# Substitutions in a minibinder against a bacterial MpsC domain protein

The target is a bacterial Na+-translocating membrane potential-generating system MpsC domain-containing protein.

Target sequence: MRLGDLKQEVMRINNRVNQEVFGTGLVWQRVEVVGPRVLVILAENRRLKALSTLNGAEELTARLTDIALLRQYKERLRRQLEEGLGVSVRAVLKDYDGEAQLAGTVVFLDTSLTVE

Starting binder sequence: SSEESEKTVEKIVELVANLEKILKEMGMPLSDIVAVILVILALFKEELSRFSDEEIEELAKELAKIVEKYKDDKEKLKEELRKKIREALGKN

Predicted structure:
């Protein structure tokens, strides 16, 4: 698989997962391959700010929502990457900054990517 | 005790009812509402220790449907959540 085709497929999968979990697409995203077994996905998602603006009585529920949505994202991304790329995913790390509306995802693979 | 049970009901109701504001800001599919409620119920693992994982998941699904149905009326939402959680806790 060519590197450009791999990145395009990862971006397609990540956009689909974001639609499923957050109900909206991404403003932009960028995929980088780090060695044969690591994917880095950078993205801007306007919905991330909505969670960061809840305070007071809603703060605990907002934090629990964040936890649950991150779990849903990681689980769905793992599954769809394994199916779409034919790889084994070892771990998905993700964090975001709600005020900046930016997210970073690091995917560690048990399977080496076959790129040219 | 009945007093401790009612404190548990009210704590769960407050946390789950706060999803109303989150849904207004961003929306979520039902499956994600269920996932959030499961995390909320996990905070009450000791109080809910007599329930199986399947019973907890069914409760979360029922509560998620109530949240989705009544998200535009927080007082009605709280009342329906309270009713359902009391039913679940009272089935012993």
């Amino acid at each position: 698989m060519r590197l450009g085709d791999l990145k395009q497929e990862v971006m397609r999968i990540n956009n689909r997962v974001n639609q499923e979990v957050f109900g909206t697409g991404l403003v932009w995203q960028r995929v980088e391959v780090v060695g044969p077994r690591v994917l880095v996905i950078l993205a801007e998602n306007r919905r991330l700010k909505a969670l960061s603006t809840l305070n007071g009585a809603e703060e605990l529920t907002a934090r629990l929502t964040d936890i649950a949505l991150l779990r849903q994202y990681k689980e769905r991304l793992r599954r769809q990457l394994e199916e779409g790329l034919g790889v084994s995913v070892r771990a998905v790390l993700k964090d975001y900054d709600g005020e900046a509306q930016l997210a970073g995802t690091v995917v560690f693979l048990d399977t080496s990517l076959t790129v040219e | 005790s009945s007093e401790e049970s009612e404190k548990t009901v009210e704590k769960i109701v407050e946390l789950v009812a706060n999803l109303e504001k989150i849904l207004k800001e961003m929306g979520m599919p039902l499956s994600d509402i269920v996932a959030v409620i499961l995390v909320i119920l996990a905070l009450f693992k000791e109080e809910l220790s007599r329930f199986s994982d399947e019973e907890i998941e069914e409760l979360a699904k029922e509560l998620a449907k109530i949240v989705e149905k009544y998200k535009d009326d927080k007082e009605k939402l709280k009342e329906e959540l309270r009713k359902k959680i009391r039913e679940a806790l009272g089935k012993n």

All structures here are computed, and each effect on binding comes from a calculated interface score rather than from an experiment.

## D32I

What happens when Asp32, in the binder's second helix, becomes isoleucine?

Prediction: The effect is strongly positive. Asp32 lies against target Leu69, with a hydrogen bond to Gln72 and a salt bridge to Arg76. Isoleucine gives up both polar bonds and rests against target Val21 and Gln72, which suggests that nonpolar packing is worth more here than charge pairing. This variant becomes the template, the design on which further substitutions are made.

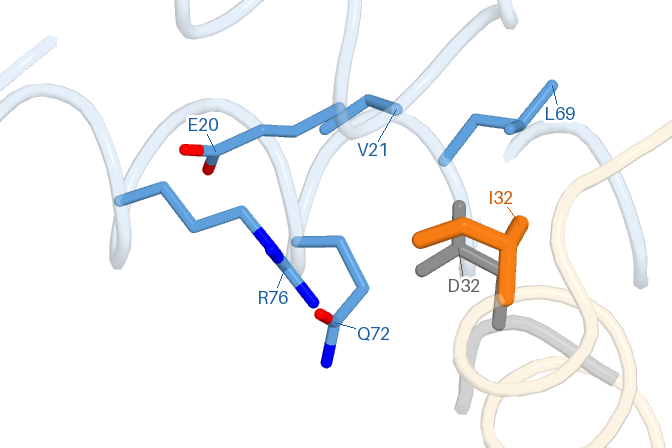
D32I, with the old side chain in gray, the new one in orange, and target Val21, Leu69, Gln72 and Arg76 in blue. Each close-up shows one of several predicted models, with close polar atoms joined by dashes; the text follows the consensus of the predictions, so the two can differ.

## L19A

How does the template respond to alanine at Leu19, in its first helix?

Prediction: The variant is far inferior by the score. Leu19 touches target Thr61, whereas the alanine variant cannot be placed reliably on the target. A lone methyl group probably leaves too much space unfilled. Leu19 stays.

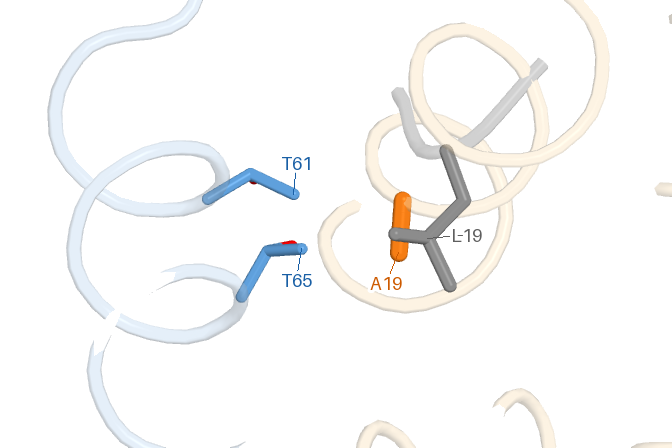
L19A beside target Thr61 and Thr65.

## N18H and I32F

What follows from histidine at binder position 18 together with phenylalanine at 32?

Prediction: The effect is strongly negative, and neither is kept. In the template, Asn18 hydrogen-bonds to the backbone of target Ala57 and touches Glu58 and Thr61, while Ile32 meets target Val21 and Gln72. The variant has no dependable bound model. Either ring might fit poorly, but their effects cannot be separated.

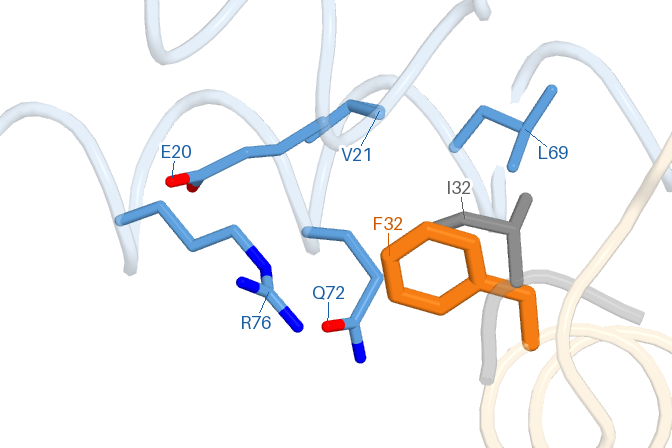
I32F among target Val21, Leu69, Gln72 and Arg76.

## I22V and V36E

What if the binder takes valine at 22, in the first helix, and glutamate at 36, in the second?

Prediction: By the score, this pair is far inferior, so the template stands. Ile22 contacts target Leu51, Leu54 and Thr61, and Val36 sits against target Thr65 and Ala68. How the variant would sit is uncertain. Trimming one nonpolar contact and bringing a charge into another could each be costly.

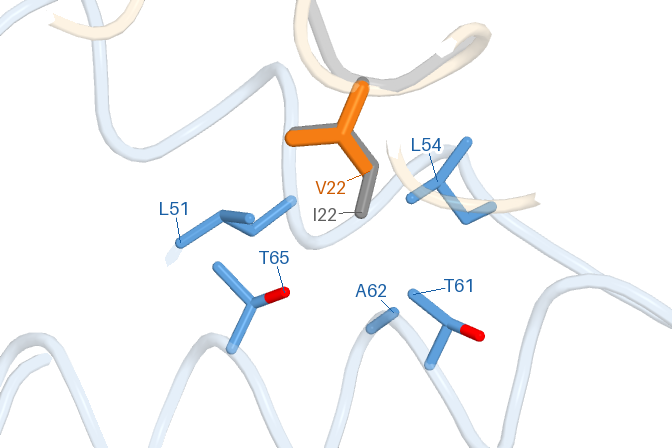
I22V, with the variant laid onto the template's pose, near target Leu51, Leu54 and Thr61.

## I22Y

How does tyrosine compare with the binder's Ile22?

Prediction: Its effect is large and negative. Tyrosine keeps the contact with target Leu51 but trades Leu54 and Thr61 for Ala62 and Thr65, and hydrogen-bonds to the Ala62 backbone. That bond apparently cannot make up for the fit of the smaller, branched isoleucine, which is retained.

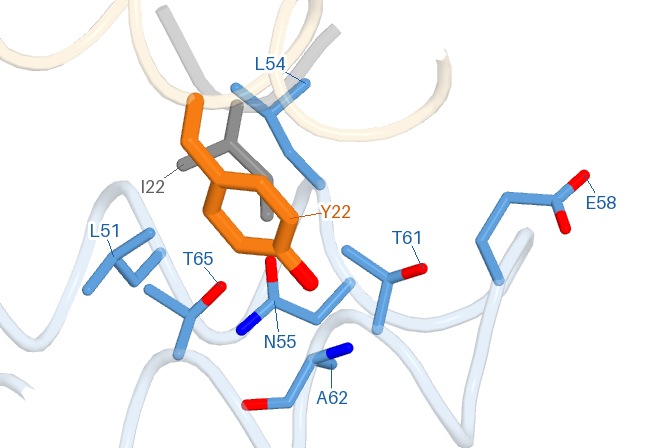
I22Y among target Leu51, Leu54, Thr61, Ala62 and Thr65.

## V36T

What does threonine do in place of the binder's Val36?

Prediction: The effect is about neutral. Valine touches target Thr65 and Ala68, and threonine only Thr65. The two side chains have nearly the same shape, which may explain why a hydroxyl can stand in for a methyl group. The template keeps valine.

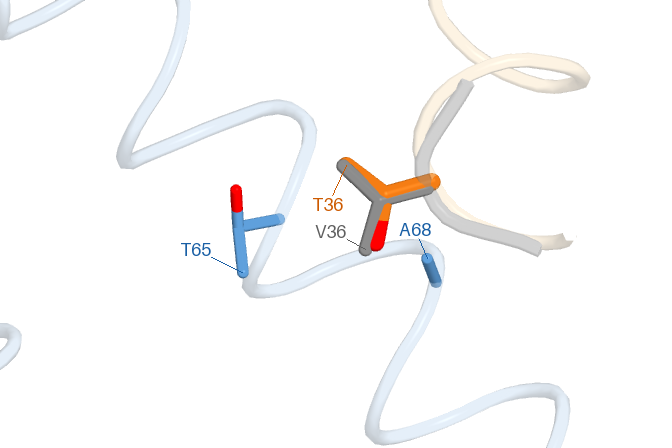
V36T next to target Thr65 and Ala68.

## L15M and N18M

How does the binder fare with methionines at positions 15 and 18 of its first helix?

Prediction: It is far inferior by the score, and both are dropped. Leu15 lies against target Leu60 and hydrogen-bonds through its backbone to Thr61, while Asn18 bonds to the backbone of target Ala57. Methionine lacks asparagine's amide and is more flexible than leucine, but without a trustworthy model of this complex the cause remains open.

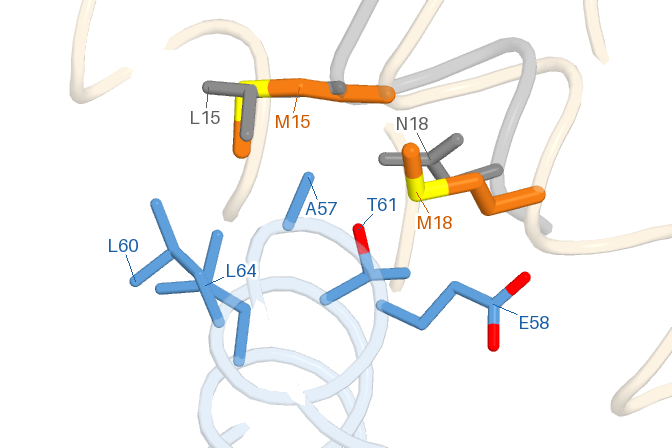
L15M and N18M facing target Ala57, Glu58, Leu60 and Thr61.

## L15K

What comes of changing only the binder's Leu15, this time to lysine?

Prediction: A strongly negative effect follows, and Leu15 stays. Lysine preserves both the contact with target Leu60 and the backbone hydrogen bond to Thr61, so the contacts do not explain the result. One possibility is that a charged group is unwelcome beside the target's leucine.

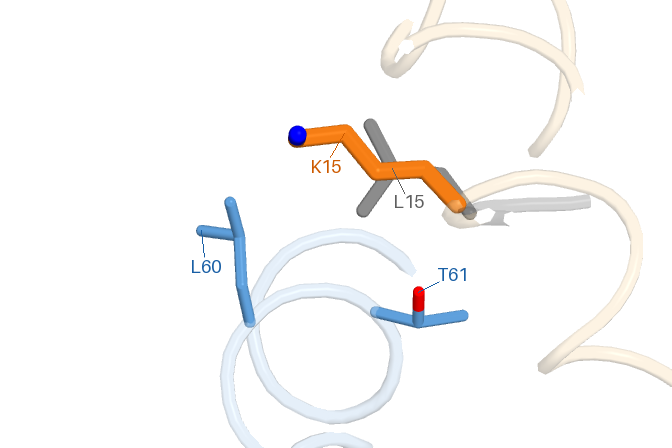
L15K beside target Leu60 and Thr61.

## L19V and E58A

What is the result of valine at binder position 19 with alanine at the binder's own Glu58, in its third helix?

Prediction: The variant is far inferior by the score and is set aside. Valine only grazes target Thr61, against which leucine packs. Binder position 58 has no lasting contact with the target in either form. Lost reach at 19 would agree with L19A, although an indirect cost from E58A cannot be excluded.

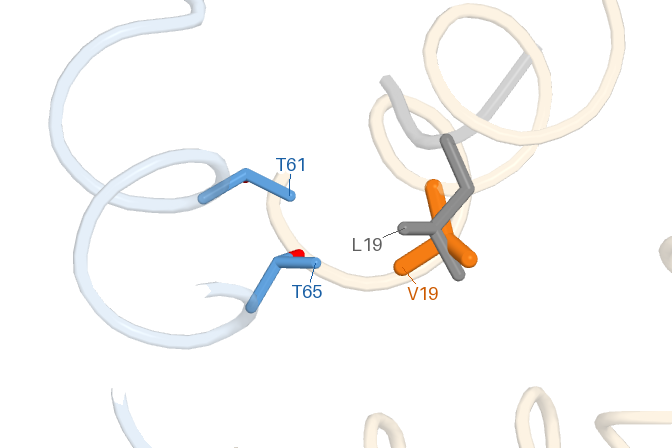
L19V near target Thr61 and Thr65.

## E25D and P29A

What happens with aspartate at position 25 of the binder's first helix and alanine at 29 in the following loop?

Prediction: The score is essentially unchanged, as is the template. Asp25 still touches target Ala50 and adds a hydrogen bond to its backbone, while Ala29 loses proline's faint contact with target Glu20 and Val21. Binder Met26 moves from target Arg47 and Leu51 to Leu48, and binder Asn18 loses its bond to target Ala57. These gains and losses may roughly cancel.

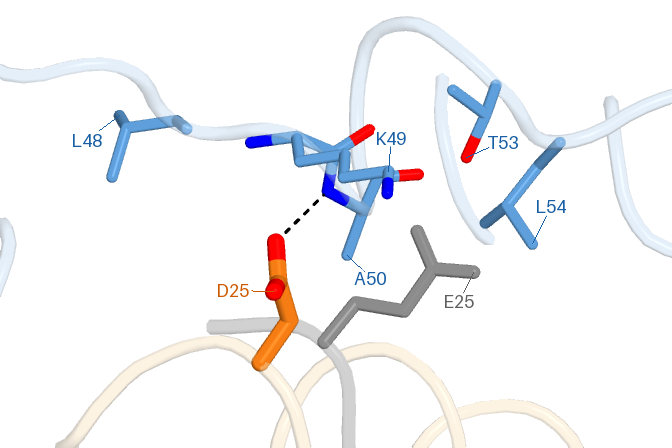
E25D near target Leu48, Ala50, Thr53 and Leu54.

## A42E and L43Y

How do glutamate at 42 and tyrosine at 43, neighbors in the binder's second helix, affect the design?

Prediction: The effect is positive. Ala42 makes no consistent contact, but Glu42 reaches target Arg71 to form a salt bridge. Leu43 touches only target Leu64, whereas Tyr43 covers Leu60 as well. Binder Asn18 loses its bond to target Ala57. Both the charge pair and the broader packing plausibly help, though neither is tested alone. The two substitutions join D32I in the new template.

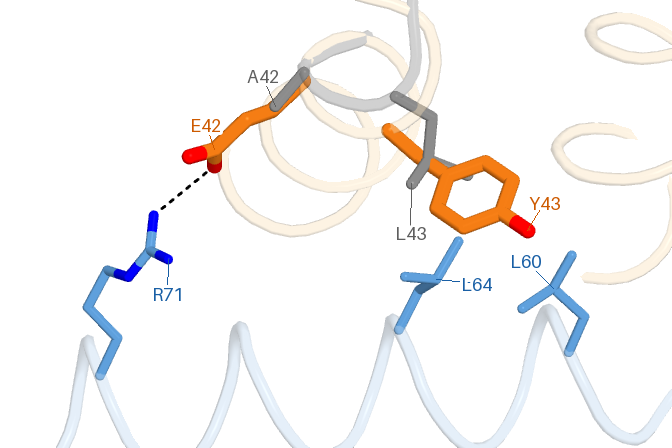
A42E and L43Y with target Leu60, Leu64 and Arg71.

## E25Q

What does replacing the binder's Glu25 with glutamine do?

Prediction: The variant is about level with the template by the score. Both side chains rest on target Ala50, so the negative charge seems to contribute little here. Glu25 is retained.

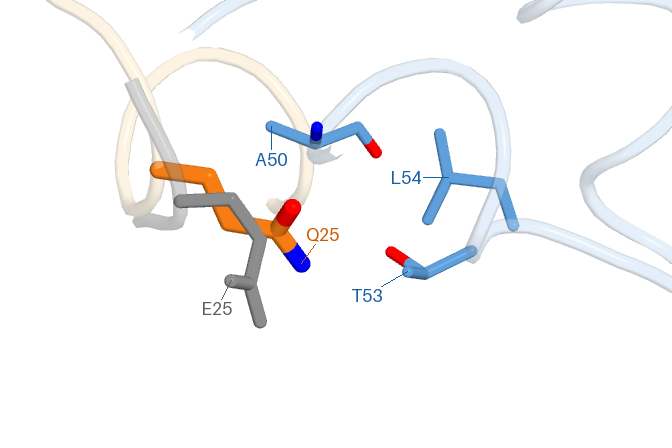
E25Q beside target Ala50, Thr53 and Leu54.

## Y43R

How does arginine compare with the binder's Tyr43?

Prediction: There is no appreciable effect, and tyrosine stays. Arginine also spans target Leu60 and Leu64, presumably using the hydrocarbon part of its long side chain, so reach may matter more than an aromatic ring. Among other shifts, binder Asn18 switches its hydrogen bond from target Thr61 to Ala57, and binder Lys21 loses a salt bridge to target Glu58.

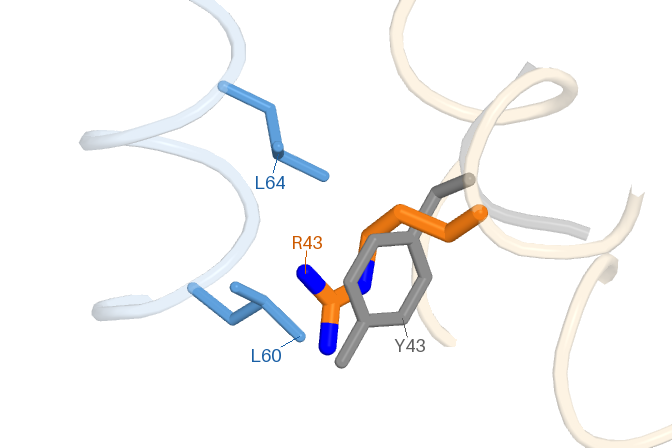
Y43R against target Leu60 and Leu64.

## I40R

What if arginine goes in at Ile40, one turn earlier in the same binder helix?

Prediction: Here the effect is strongly negative. Arginine keeps isoleucine's contact with target Leu64 and adds hydrogen bonds to Thr65 and the Thr61 backbone. However, the binder shifts: its Leu15 loses the backbone bond to target Thr61, its Leu19 leaves that same residue, and its Asn18 leaves target Glu58. Making room for the long, charged side chain appears to dislodge the first helix. Ile40 remains.

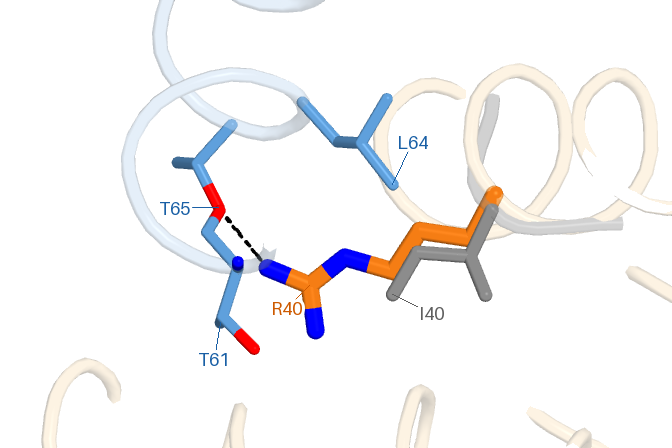
I40R among target Thr61, Leu64 and Thr65.

## E25D

What does aspartate at binder position 25 do by itself on the present template?

Prediction: Its effect is roughly neutral, and it is not adopted. Aspartate maintains the contact with target Ala50 and gains a backbone hydrogen bond to Arg47, while binder Ile22 picks up target Leu51. Taken with E25Q, this suggests that modest changes of length or charge matter little at 25.

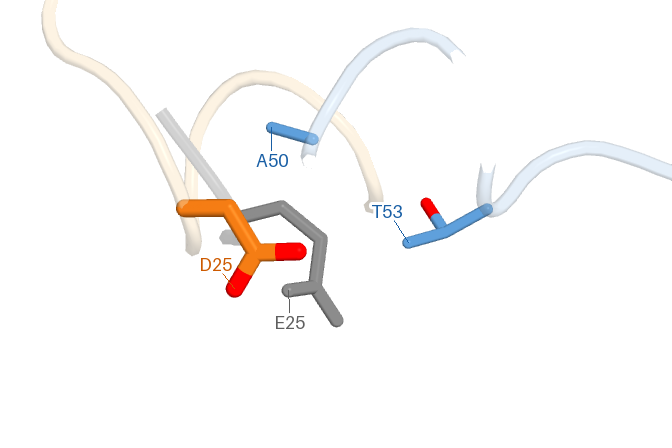
E25D next to target Ala50 and Thr53.

## V36L

How does the design fare with leucine at the binder's Val36?

Prediction: It is inferior by the score, so valine stays. Leucine still touches target Thr65 but exchanges Ala68 for Leu69. Binder Met28 also gains target Leu69, while binder Leu19 loses target Thr61. Since threonine is tolerated, the site seems to prefer a small, branched side chain, with extra bulk disturbing the packing nearby.

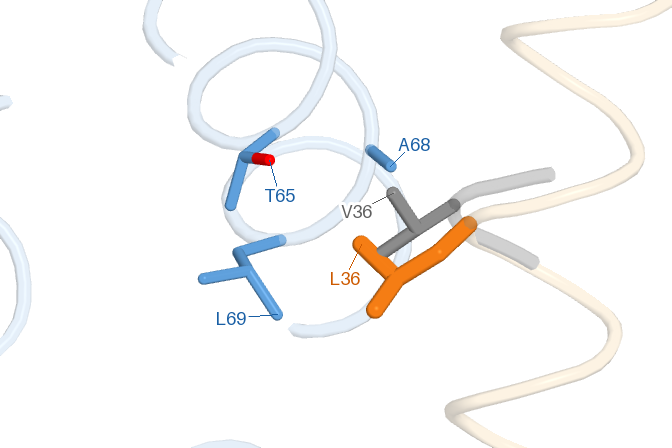
V36L near target Thr65, Ala68 and Leu69.

## I32Q and Y43T

What follows from glutamine at 32 and threonine at 43 in the binder's second helix?

Prediction: The effect is negative, and the template is unchanged. Gln32 touches target Leu69 instead of Val21 and Gln72, and Thr43 reaches target Leu64 but not Leu60. Contacts also shift at binder Asn18, Ile22 and Met26. Each substitution gives up a nonpolar contact gained earlier, so either or both could be responsible.

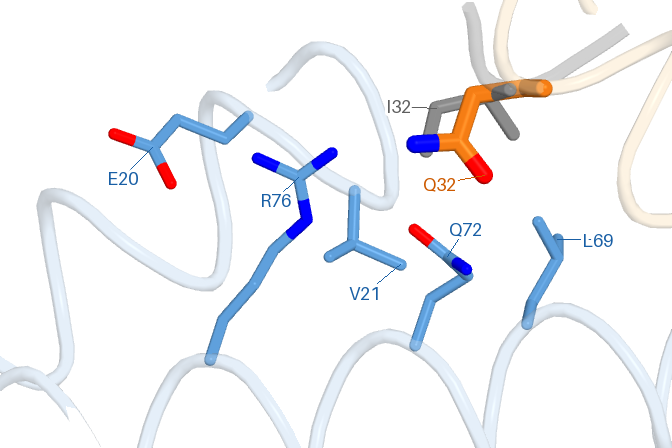
I32Q among target Val21, Leu69, Gln72 and Arg76.

## V39D

What happens when Val39, in the binder's second helix, becomes aspartate?

Prediction: The variant is far inferior by the score. Valine nestles against target Leu64, Ile67 and Ala68. Aspartate holds only Leu64 of these and forms a salt bridge with target Arg71, which loses its bridge to binder Glu42. Binder Val36 also leaves target Ala68. The design seems to sacrifice nonpolar packing merely to swap one charge pair for another. Val39 is kept.

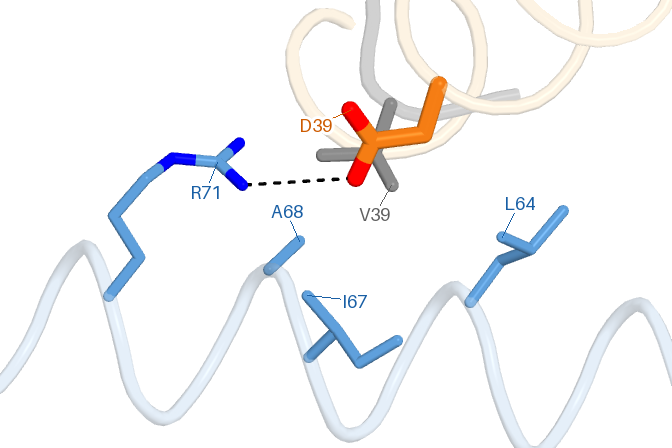
V39D facing target Leu64, Ile67, Ala68 and Arg71.

## L19Y and Y43M

How does the binder respond to tyrosine at 19 combined with methionine at 43?

Prediction: The effect is large and negative, and neither is carried forward. Tyr19 touches target Thr65 as well as Thr61, while Met43 keeps target Leu64 but loses Leu60. Binder Leu15 and Asn18 both lose their hydrogen bonds to target Thr61. The ring may crowd the first helix out of place, though reduced coverage at 43 could contribute.

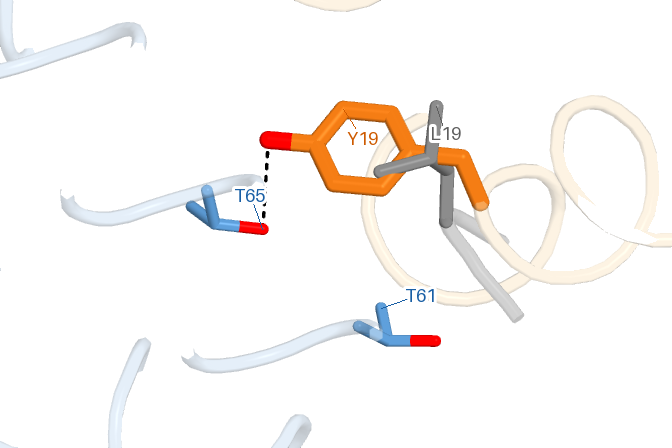
L19Y beside target Thr61 and Thr65.

## What does this target want from a binder?

The best design of the series carries D32I, A42E and L43Y. It is far superior to the start by the score, and its interface is modelled with confidence.

Final binder sequence: SSEESEKTVEKIVELVANLEKILKEMGMPLSIIVAVILVILEYFKEELSRFSDEEIEELAKELAKIVEKYKDDKEKLKEELRKKIREALGKN

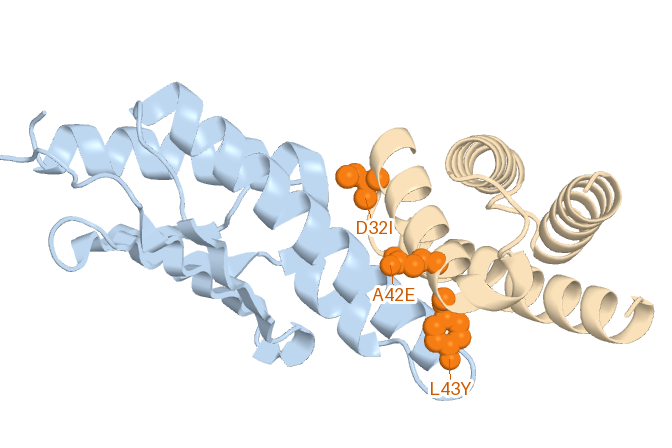
The whole final complex, with the target in pale blue, the binder in pale orange, and the side chains changed by D32I, A42E and L43Y as orange spheres.

The predictions favor two binder helices that lay closely fitting nonpolar side chains on the target's helical surface. In the first, Leu15, Leu19 and Ile22 cover target Leu60, Thr61, Leu54 and Thr65, flanked by polar bonds from binder Asn18 and Lys21. Medium-sized aliphatic residues appear to suit the three packing positions, while binder position 25 accepts glutamate, aspartate or glutamine.

In the second helix, the predictions favor isoleucine at 32 against target Val21 and Gln72, valine or threonine at 36, and nonpolar Val39 and Ile40 around target Leu64. They also favor glutamate at 42, facing target Arg71, combined with a side chain at 43 that spans target Leu60 and Leu64, as tyrosine and arginine do.

They argue against lysine at binder position 15, shrinking 19, a bulky ring at 22, enlarging 36, and the charged residues tried at 39 and 40. An added hydrogen bond or salt bridge is not expected to strengthen binding when it comes at the cost of this central packing.